# Antibody Fv variants against D-alanine–poly(phosphoribitol) ligase subunit 2

The target was D-alanine–poly(phosphoribitol) ligase subunit 2, the carrier protein that supplies D-alanine for bacterial teichoic acids. Its binding site comprised a largely hydrophobic helical surface and adjoining loops, with acidic residues at either end.

Target sequence: MENEILALFEKVLSRKVGFHDELIESDILDSILAVDMVLEVQDVYGCMIPPTDVATVLKTPADLARYIEGNR

Starting Fv sequence: VH: QVQLVQSGAEVKKPGASVKVSCKASGYTFTSYHIHWVRQAPGQGLEWMGYISPNSGRKNYHQNFKDRVTMTRDTSISTAYMELSRLRSDDTAVYYCARGSPIRGLILAMDPWGQGTTVTVSS VL: DIVMSQSPSSLSASVGDRVTITCKSSQSIYLYIFDENLLAWYQQKPGKSPKLLIYWASNRLSGVPDRFSGSGSGTDFTLTISSLQPEDFATYYCQQDYNLWTFGQGTKLEIK

Co-folded model of the target and the binder:
Amino acid sequence: MENEILALFEKVLSRKVGFHDELIESDILDSILAVDMVLEVQDVYGCMIPPTDVATVLKTPADLARYIEGNR
Amino acid sequence: QVQLVQSGAEVKKPGASVKVSCKASGYTFTSYHIHWVRQAPGQGLEWMGYISPNSGRKNYHQNFKDRVTMTRDTSISTAYMELSRLRSDDTAVYYCARGSPIRGLILAMDPWGQGTTVTVSS
Amino acid sequence: DIVMSQSPSSLSASVGDRVTITCKSSQSIYLYIFDENLLAWYQQKPGKSPKLLIYWASNRLSGVPDRFSGSGSGTDFTLTISSLQPEDFATYYCQQDYNLWTFGQGTKLEIK
Repeated sequence: MENEILALFEKVLSRKVGFHDELIESDILDSILAVDMVLEVQDVYGCMIPPTDVATVLKTPADLARYIEGNR
Repeated sequence: QVQLVQSGAEVKKPGASVKVSCKASGYTFTSYHIHWVRQAPGQGLEWMGYISPNSGRKNYHQNFKDRVTMTRDTSISTAYMELSRLRSDDTAVYYCARGSPIRGLILAMDPWGQGTTVTVSS
Repeated sequence: DIVMSQSPSSLSASVGDRVTITCKSSQSIYLYIFDENLLAWYQQKPGKSPKLLIYWASNRLSGVPDRFSGSGSGTDFTLTISSLQPEDFATYYCQQDYNLWTFGQGTKLEIK
């Protein structure tokens, strides 16, 4: 799953990121990109991220991977 | 008051480039996205792309990707749009507009700059 | 790209009339994480830049007269002017903020 998640972030961000890179407080994943990621996760994995959890679930690629695995 | 002020009108020949400036005041320039939108005479509005002034990240519409460059200078709160290899059908009014905050909700474009008329004629 | 289709393309009306303009998107522009439809309405007068009236389908921007209202969800949206004033003769655009910021073709509102 790690490689799939990294590829998804690379698609949306147009850059590579590390599996444990912090994306929210660094502003790498800004408001527009966060929405794009939420929509890609819904499209690719069928997972809906609760609004209150977006910053937690998308904090790192590892956090998203954990969320998707827990919600399959 | 929140305001975007653009550079003056330009007359260019085909093949040249134009660089339009957009100076922001009345808010924190680095906290909001900046969009560029153009309008050909008698036509509707066409989105060209955005820049995130904080990071410098850009996203261009596919129609402009190979000819447009969006930049900013945060020290003077100014965004720039440069369009190269101009054609006569690039004749339009070019607008900058403040978009969504970098952090928070997705919001519509408000305010808009006054527009910059670019005329491309041989 | 999400295609935004406005109807009508032009409209003649008198001061005091109730006016309705519709906008259809080629796909849903409902964003579940905000529970909002990402549709905006703009007014543009000749020689002027667009002015935001409505965001999120129904939220009137501060300072916009309450005769302007927006409604709709999913793919079908409406801008209503309840009692047309002389300053309302303009072109109106819908626009989606969901993906790539596409605009409708515009609706020109003219005095009868």

All structures and binding outcomes were computational estimates, and none was measured. Residues are numbered sequentially along each chain, with antibody residues marked heavy or light. Each design was made from and compared with the parent sequence, meaning the best design up to that point.

## Light asparagine 99 to arginine

Light Asn99, in CDR-L3, had no consistent contact with the target. Its mutation to arginine was predicted to give a better binder than the starting sequence. The new side chain formed a salt bridge with target Glu40, suggesting that its length and positive charge suited this acidic edge. The mutation was carried forward.

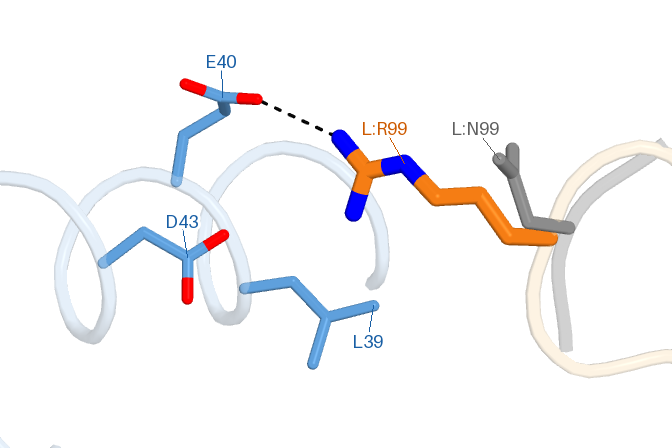
Light asparagine 99 (gray) to arginine (orange), with target Leu39, Glu40 and Asp43 (blue). Throughout, dashed lines are the polar contacts of just the one model drawn; only those that persist from model to model count as bonds in the text.

## Heavy isoleucine 102 to serine and light tyrosine 32 to isoleucine

Heavy Ile102, in CDR-H3, lay against target Asp27 and shared a backbone hydrogen bond with Ser31. Light Tyr32, in CDR-L1, contacted target Val38, Met48 and Ile49 and hydrogen-bonded to the Ile49 backbone. The double mutant was predicted to fall far short of the parent sequence and was dropped. It could not be placed reliably on the target, so no contacts could explain the loss or assign it to either mutation.

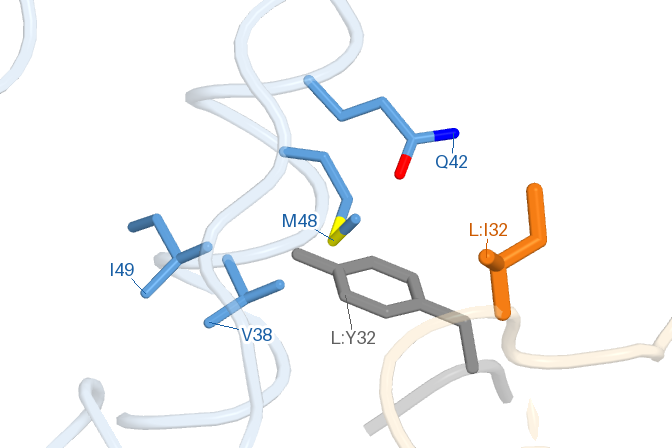
Light tyrosine 32 to isoleucine, with target Val38, Gln42, Met48 and Ile49.

## Heavy isoleucine 102 to asparagine

Heavy Ile102, beside target Asp27 and Ser31, was next mutated alone. With asparagine in place, predicted affinity was about unchanged. The backbone bond to Ser31 survived, although the Asp27 contact and a hydrogen bond from heavy Ser52 to target Asp30 disappeared. The position probably contributed mainly through its backbone. Isoleucine was retained.

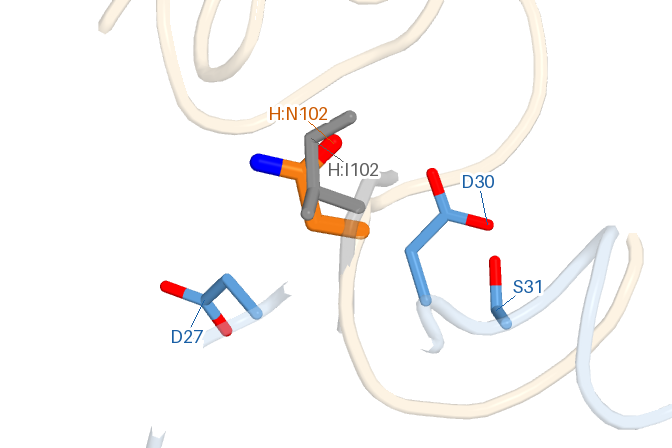
Heavy isoleucine 102 to asparagine, with target Asp27, Asp30 and Ser31.

## Heavy tyrosine 50 to valine and heavy glycine 104 to glutamine

Heavy Tyr50, in CDR-H2, rested against target Ile32, while heavy Gly104, in CDR-H3, only grazed target Ser31. Together the mutations were predicted to yield a much poorer binder, and neither was kept. Heavy Gln104 bonded to Ser31 through its backbone, but heavy Val50 scarcely reached Ile32, and heavy Ile106 lost contact with Ser31. Reduced hydrophobic packing was a plausible cause, although the two mutations were not separated.

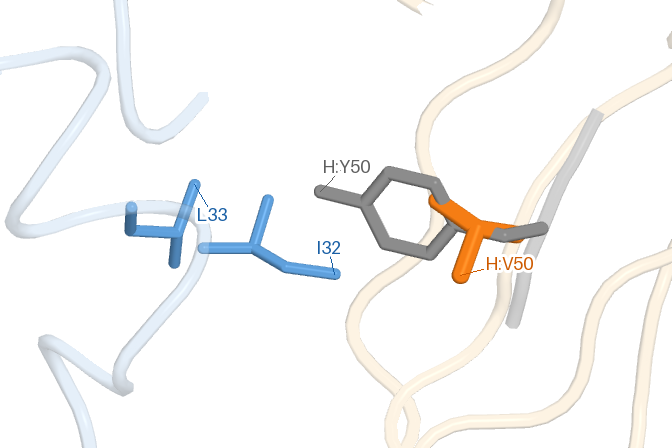
Heavy tyrosine 50 to valine, with target Ile32 and Leu33.

## Heavy asparagine 54 to histidine and light isoleucine 33 to phenylalanine

In the parent sequence, heavy Asn54 of CDR-H2 made marginal contact with target Asp27, and light Ile33 of CDR-L1 met target Val38 and Pro51. The design bearing both mutations underperformed in the predictions and was set aside. Histidine hydrogen-bonded to Asp27 and phenylalanine additionally reached target Pro50 and Val54, while heavy Ser52 lost its bond to target Asp30. These mostly expanded contacts did not explain the decline.

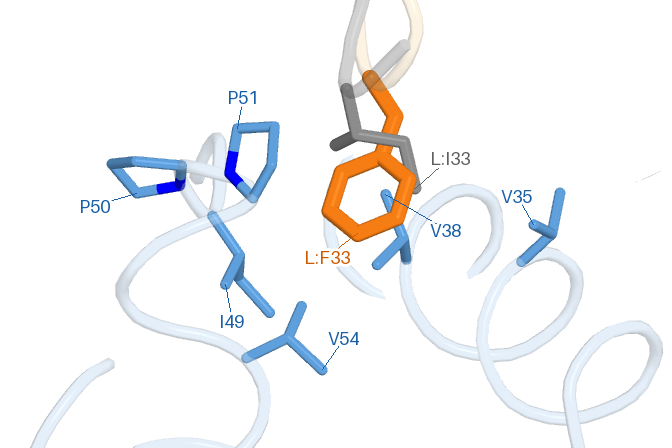
Light isoleucine 33 to phenylalanine, with target Val38, Pro50, Pro51 and Val54.

## Light arginine 99 to glutamine

Light Arg99 was paired with target Glu40. Once glutamine replaced it, computed affinity was lower. Glutamine found no lasting partner, and the bond between heavy Ser52 and target Asp30 was also absent. Like the original asparagine, a neutral amide apparently could not substitute for the charge, so arginine stayed.

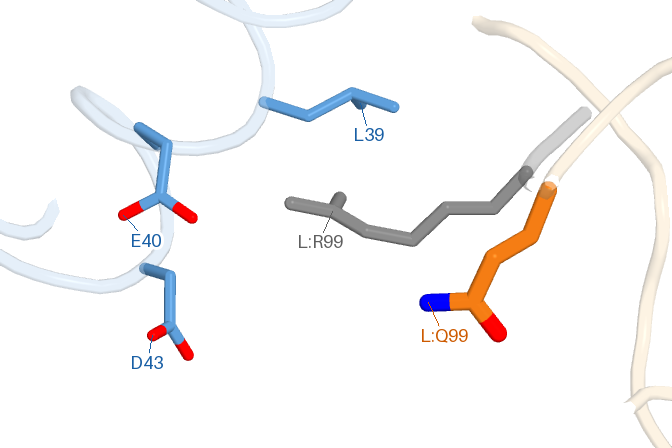
Light arginine 99 to glutamine, with target Leu39, Glu40 and Asp43.

## Heavy tyrosine 50 to glutamate

Heavy Tyr50, which covered target Ile32, was changed to glutamate. This was predicted to leave the Fv a far poorer binder than the parent sequence. Glutamate hardly met Ile32, and nearby polar contacts rearranged, with heavy His33 switching its hydrogen bond from target Asp30 to Ser31. As with valine, lost aromatic packing was a likely cause, perhaps compounded here by negative charge near Asp30. Tyrosine was kept.

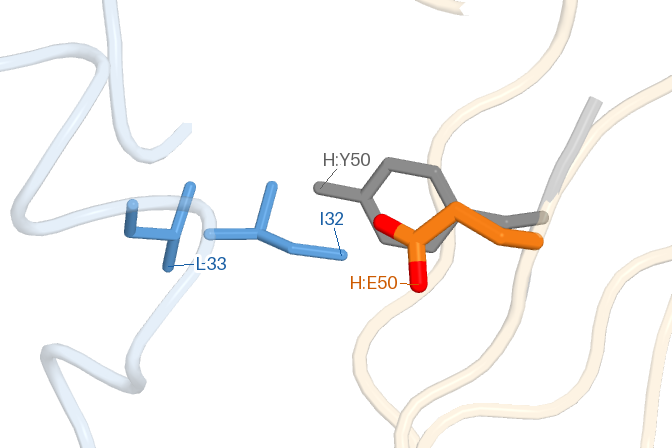
Heavy tyrosine 50 to glutamate, with target Ile32 and Leu33.

## Light tyrosine 98 to leucine

Light Tyr98, in CDR-L3, sat against target Leu39. The design bearing leucine was predicted to outperform the parent sequence and took its place. Leucine maintained the Leu39 contact, while light Phe34 lost its contact with target Val35. An aliphatic side chain may have fitted Leu39 more comfortably, but the contacts showed no obvious gain.

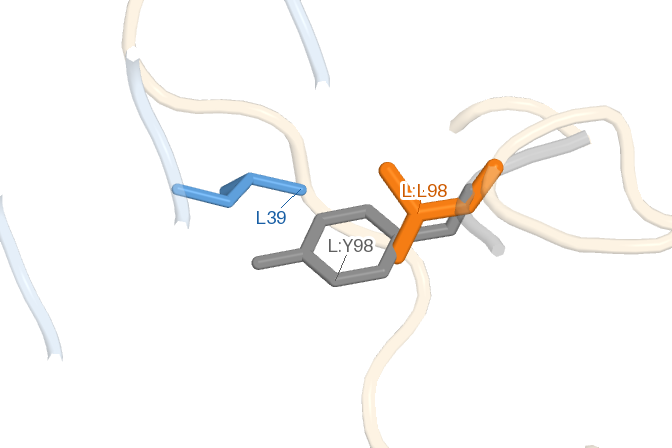
Light tyrosine 98 to leucine, with target Leu39.

## Heavy arginine 103 to glycine

Heavy Arg103, in CDR-H3, formed a salt bridge with target Asp27 and a hydrogen bond to the Glu25 backbone. With glycine there, predicted affinity fell sharply. Both interactions vanished, suggesting that arginine anchored CDR-H3 to this acidic loop; glycine may also have made the CDR more flexible. The mutation was discarded.

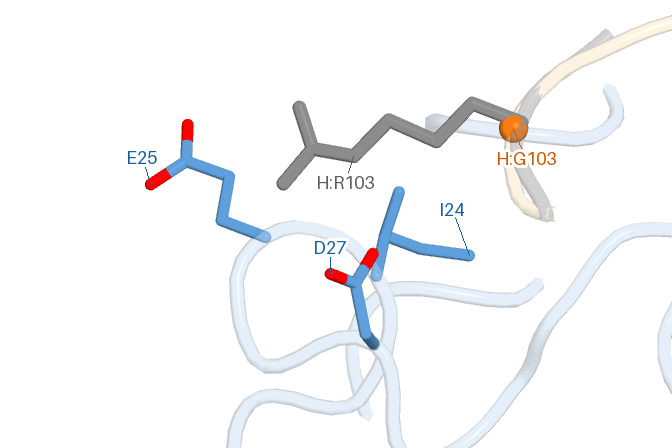
Heavy arginine 103 to glycine, with target Ile24, Glu25 and Asp27.

## Heavy isoleucine 102 to valine

Heavy Ile102, touching target Asp27 and bonded to Ser31, was shortened to valine. The mutation was predicted to leave binding essentially unchanged and was not adopted. As with asparagine, the backbone bond persisted while the Asp27 contact and the heavy Ser52 bond to target Asp30 were lost. Neither lost interaction appeared important.

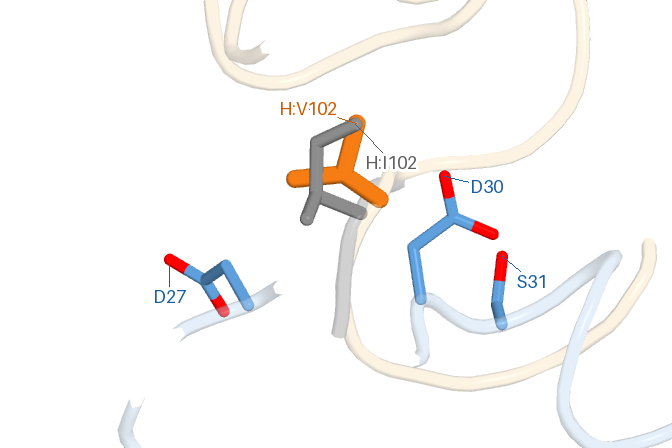
Heavy isoleucine 102 to valine, with target Asp27, Asp30 and Ser31.

## Light leucine 98 to asparagine

Light Leu98 contacted target Leu39. The design bearing asparagine was predicted to perform far below the parent sequence. Asparagine only brushed Leu39, and contacts gained elsewhere, including light Leu31 with that same residue, did not compensate. Because asparagine is polar but close to leucine in size, the position seemed to need a hydrophobic surface, which tyrosine had also offered. Leucine remained.

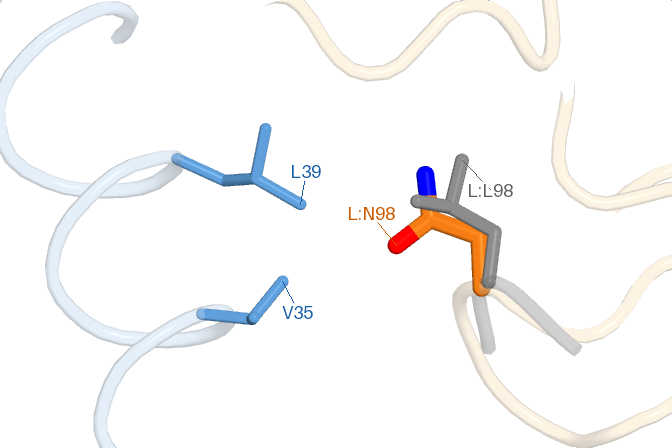
Light leucine 98 to asparagine, with target Val35 and Leu39.

## Heavy arginine 57 to glutamine and heavy leucine 107 to arginine

Heavy Arg57, in CDR-H2, hydrogen-bonded to the target Val12 backbone and lay against Leu33. Heavy Leu107, in CDR-H3, had no persistent target contact. With both mutations present, predicted affinity was higher, and both were carried forward.

Heavy Gln57 kept the Leu33 contact and bonded to the target Leu13 backbone, while heavy Arg107 reached target Val35. Light Phe34 regained Val35, although heavy Ile106 lost target Ser31 and Ile32, and heavy Ser52 lost its Asp30 bond. Better coverage of Val35 may have helped, but neither mutation could be credited alone.

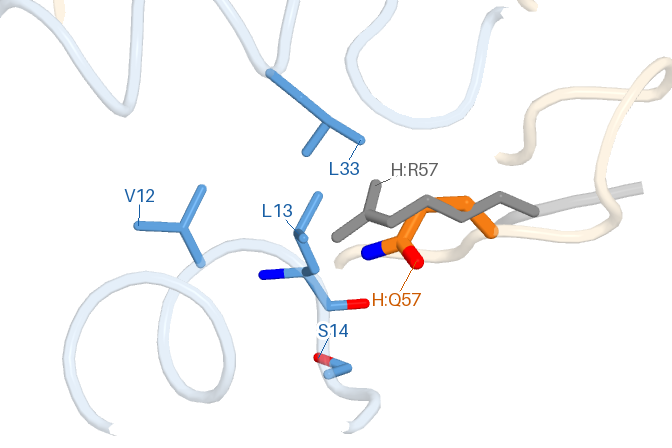
Heavy arginine 57 to glutamine, with target Val12, Leu13, Ser14 and Leu33.

## Heavy asparagine 54 to arginine

Heavy Asn54 lay just within reach of target Asp27. Arginine was predicted to give a binder comparable to the parent sequence and was not retained. It formed a salt bridge with Asp27, which perhaps added little because heavy Arg103 already engaged that carboxylate.

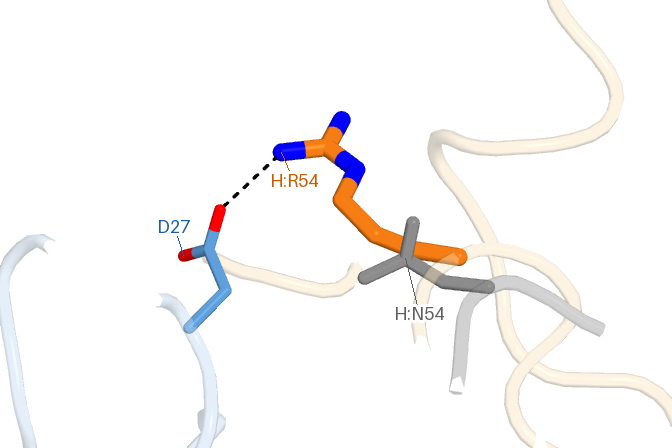
Heavy asparagine 54 to arginine, with target Asp27.

## Heavy histidine 33 to asparagine

Heavy His33, in CDR-H1, hydrogen-bonded to target Asp30 and contacted Ile32. The asparagine design was predicted to underperform the parent sequence and was dropped. It still touched Ile32, as heavy Ser100 now did too, but lacked the Asp30 bond, which may have accounted for the decline.

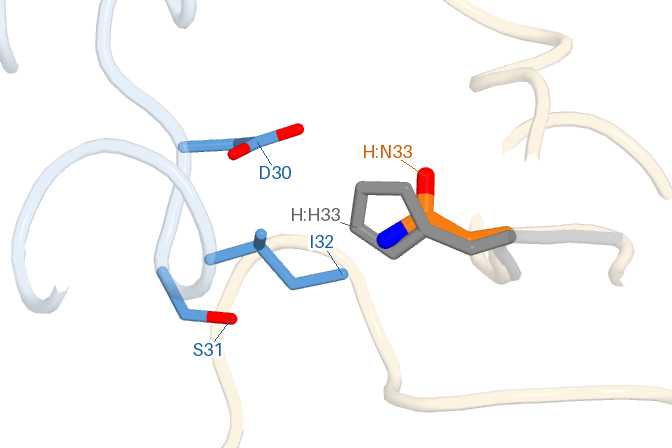
Heavy histidine 33 to asparagine, with target Asp30, Ser31 and Ile32.

## Heavy serine 52 to glycine and light arginine 99 to glycine

In this parent sequence, heavy Ser52 of CDR-H2 only skimmed target Asp30, while light Arg99 lay along target Leu39 and now paired with Asp43. With glycine at both positions, expected affinity was lower, and neither mutation was kept. Neither glycine engaged the target. Loss of the salt bridge would fit the earlier results at light position 99, although an effect of removing the serine could not be excluded.

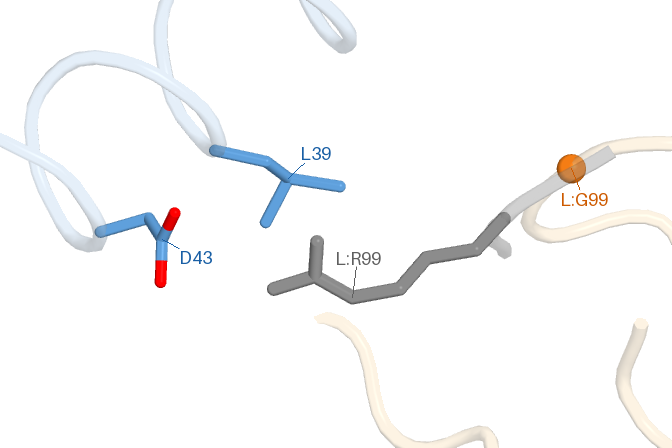
Light arginine 99 to glycine, with target Leu39 and Asp43.

## Light isoleucine 33 to phenylalanine

Light Ile33, against target Val38 and Pro51, was now mutated alone. Phenylalanine was predicted to make a poorer binder, so isoleucine stayed. The ring kept both contacts and added target Val54, leaving the decline unexplained by contacts alone. Its bulk may have fitted less well, both here and in the earlier double mutant.

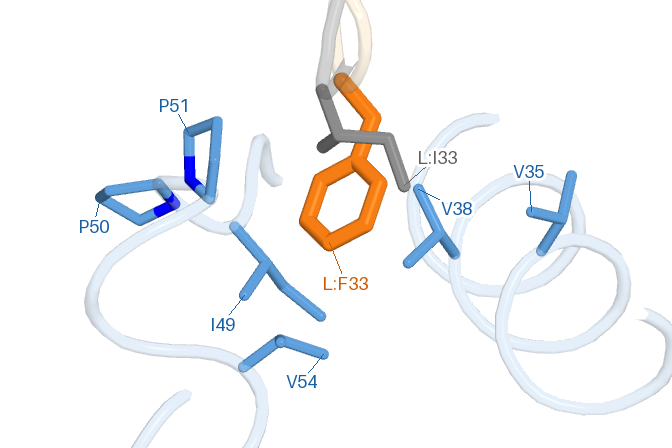
Light isoleucine 33 to phenylalanine, with target Val38, Pro51 and Val54.

## Heavy histidine 33 to lysine

Heavy His33, the partner of target Asp30 and Ile32, was changed to lysine. This design trailed the parent sequence in the predictions and was not kept. Lysine retained Ile32 and formed a salt bridge with Asp30, and heavy Arg107 gained one with target Asp36, but heavy Arg103 lost its bond to the target Glu25 backbone. Taken with the asparagine result, this suggested that histidine's shape and bonding geometry mattered more than charge.

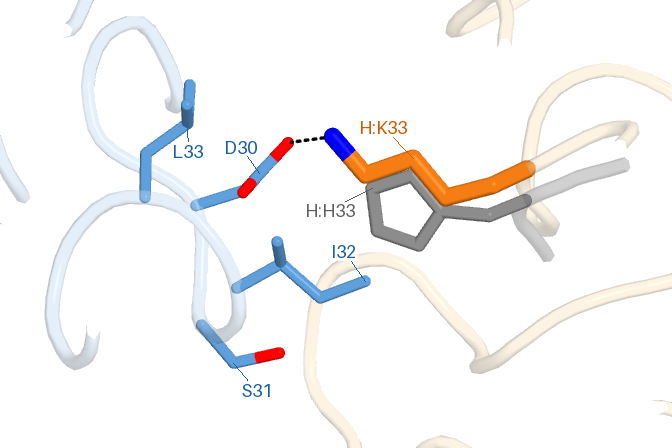
Heavy histidine 33 to lysine, with target Asp30, Ser31, Ile32 and Leu33.

## Final design and target preferences

The best design combined light tyrosine 98 to leucine, light asparagine 99 to arginine, heavy arginine 57 to glutamine and heavy leucine 107 to arginine. It was predicted to bind far better than the starting Fv, with a confidently modelled interface.

Final Fv sequence: VH: QVQLVQSGAEVKKPGASVKVSCKASGYTFTSYHIHWVRQAPGQGLEWMGYISPNSGQKNYHQNFKDRVTMTRDTSISTAYMELSRLRSDDTAVYYCARGSPIRGLIRAMDPWGQGTTVTVSS VL: DIVMSQSPSSLSASVGDRVTITCKSSQSIYLYIFDENLLAWYQQKPGKSPKLLIYWASNRLSGVPDRFSGSGSGTDFTLTISSLQPEDFATYYCQQDLRLWTFGQGTKLEIK

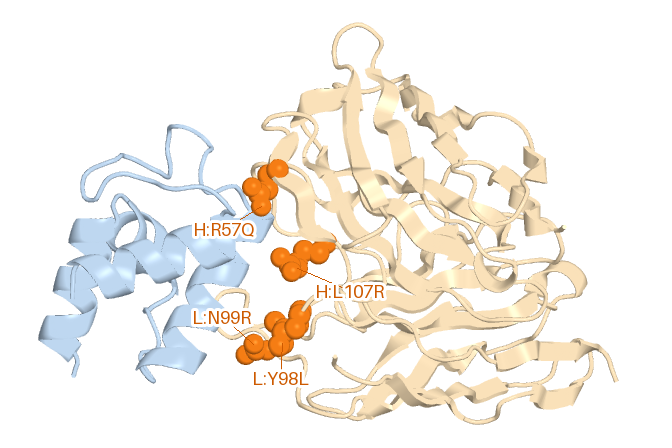
The final complex, with the target pale blue, the Fv pale orange and side chains differing from the start as orange spheres.

Along the target's hydrophobic surface, the predictions favored an aromatic ring at heavy position 50 against Ile32, leucine at light 98 against Leu39, and isoleucine at light 33 against Val38 and Pro51. At the acidic edges, they favored histidine at heavy 33 for Asp30, arginine at heavy 103 for Asp27, and arginine at light 99 for Glu40 or Asp43. Heavy Gln57 and Arg107 were favored as a pair. Light Tyr32 made extensive contacts, although its contribution was never isolated.

Heavy position 102 tolerated valine or asparagine, both of which preserved the backbone bond to target Ser31. The predictions disfavored small or polar replacements at heavy 50 and light 98, a larger ring at light 33, and removal of the salt-bridging arginines. Additional contacts, even salt bridges, did not reliably improve predicted binding.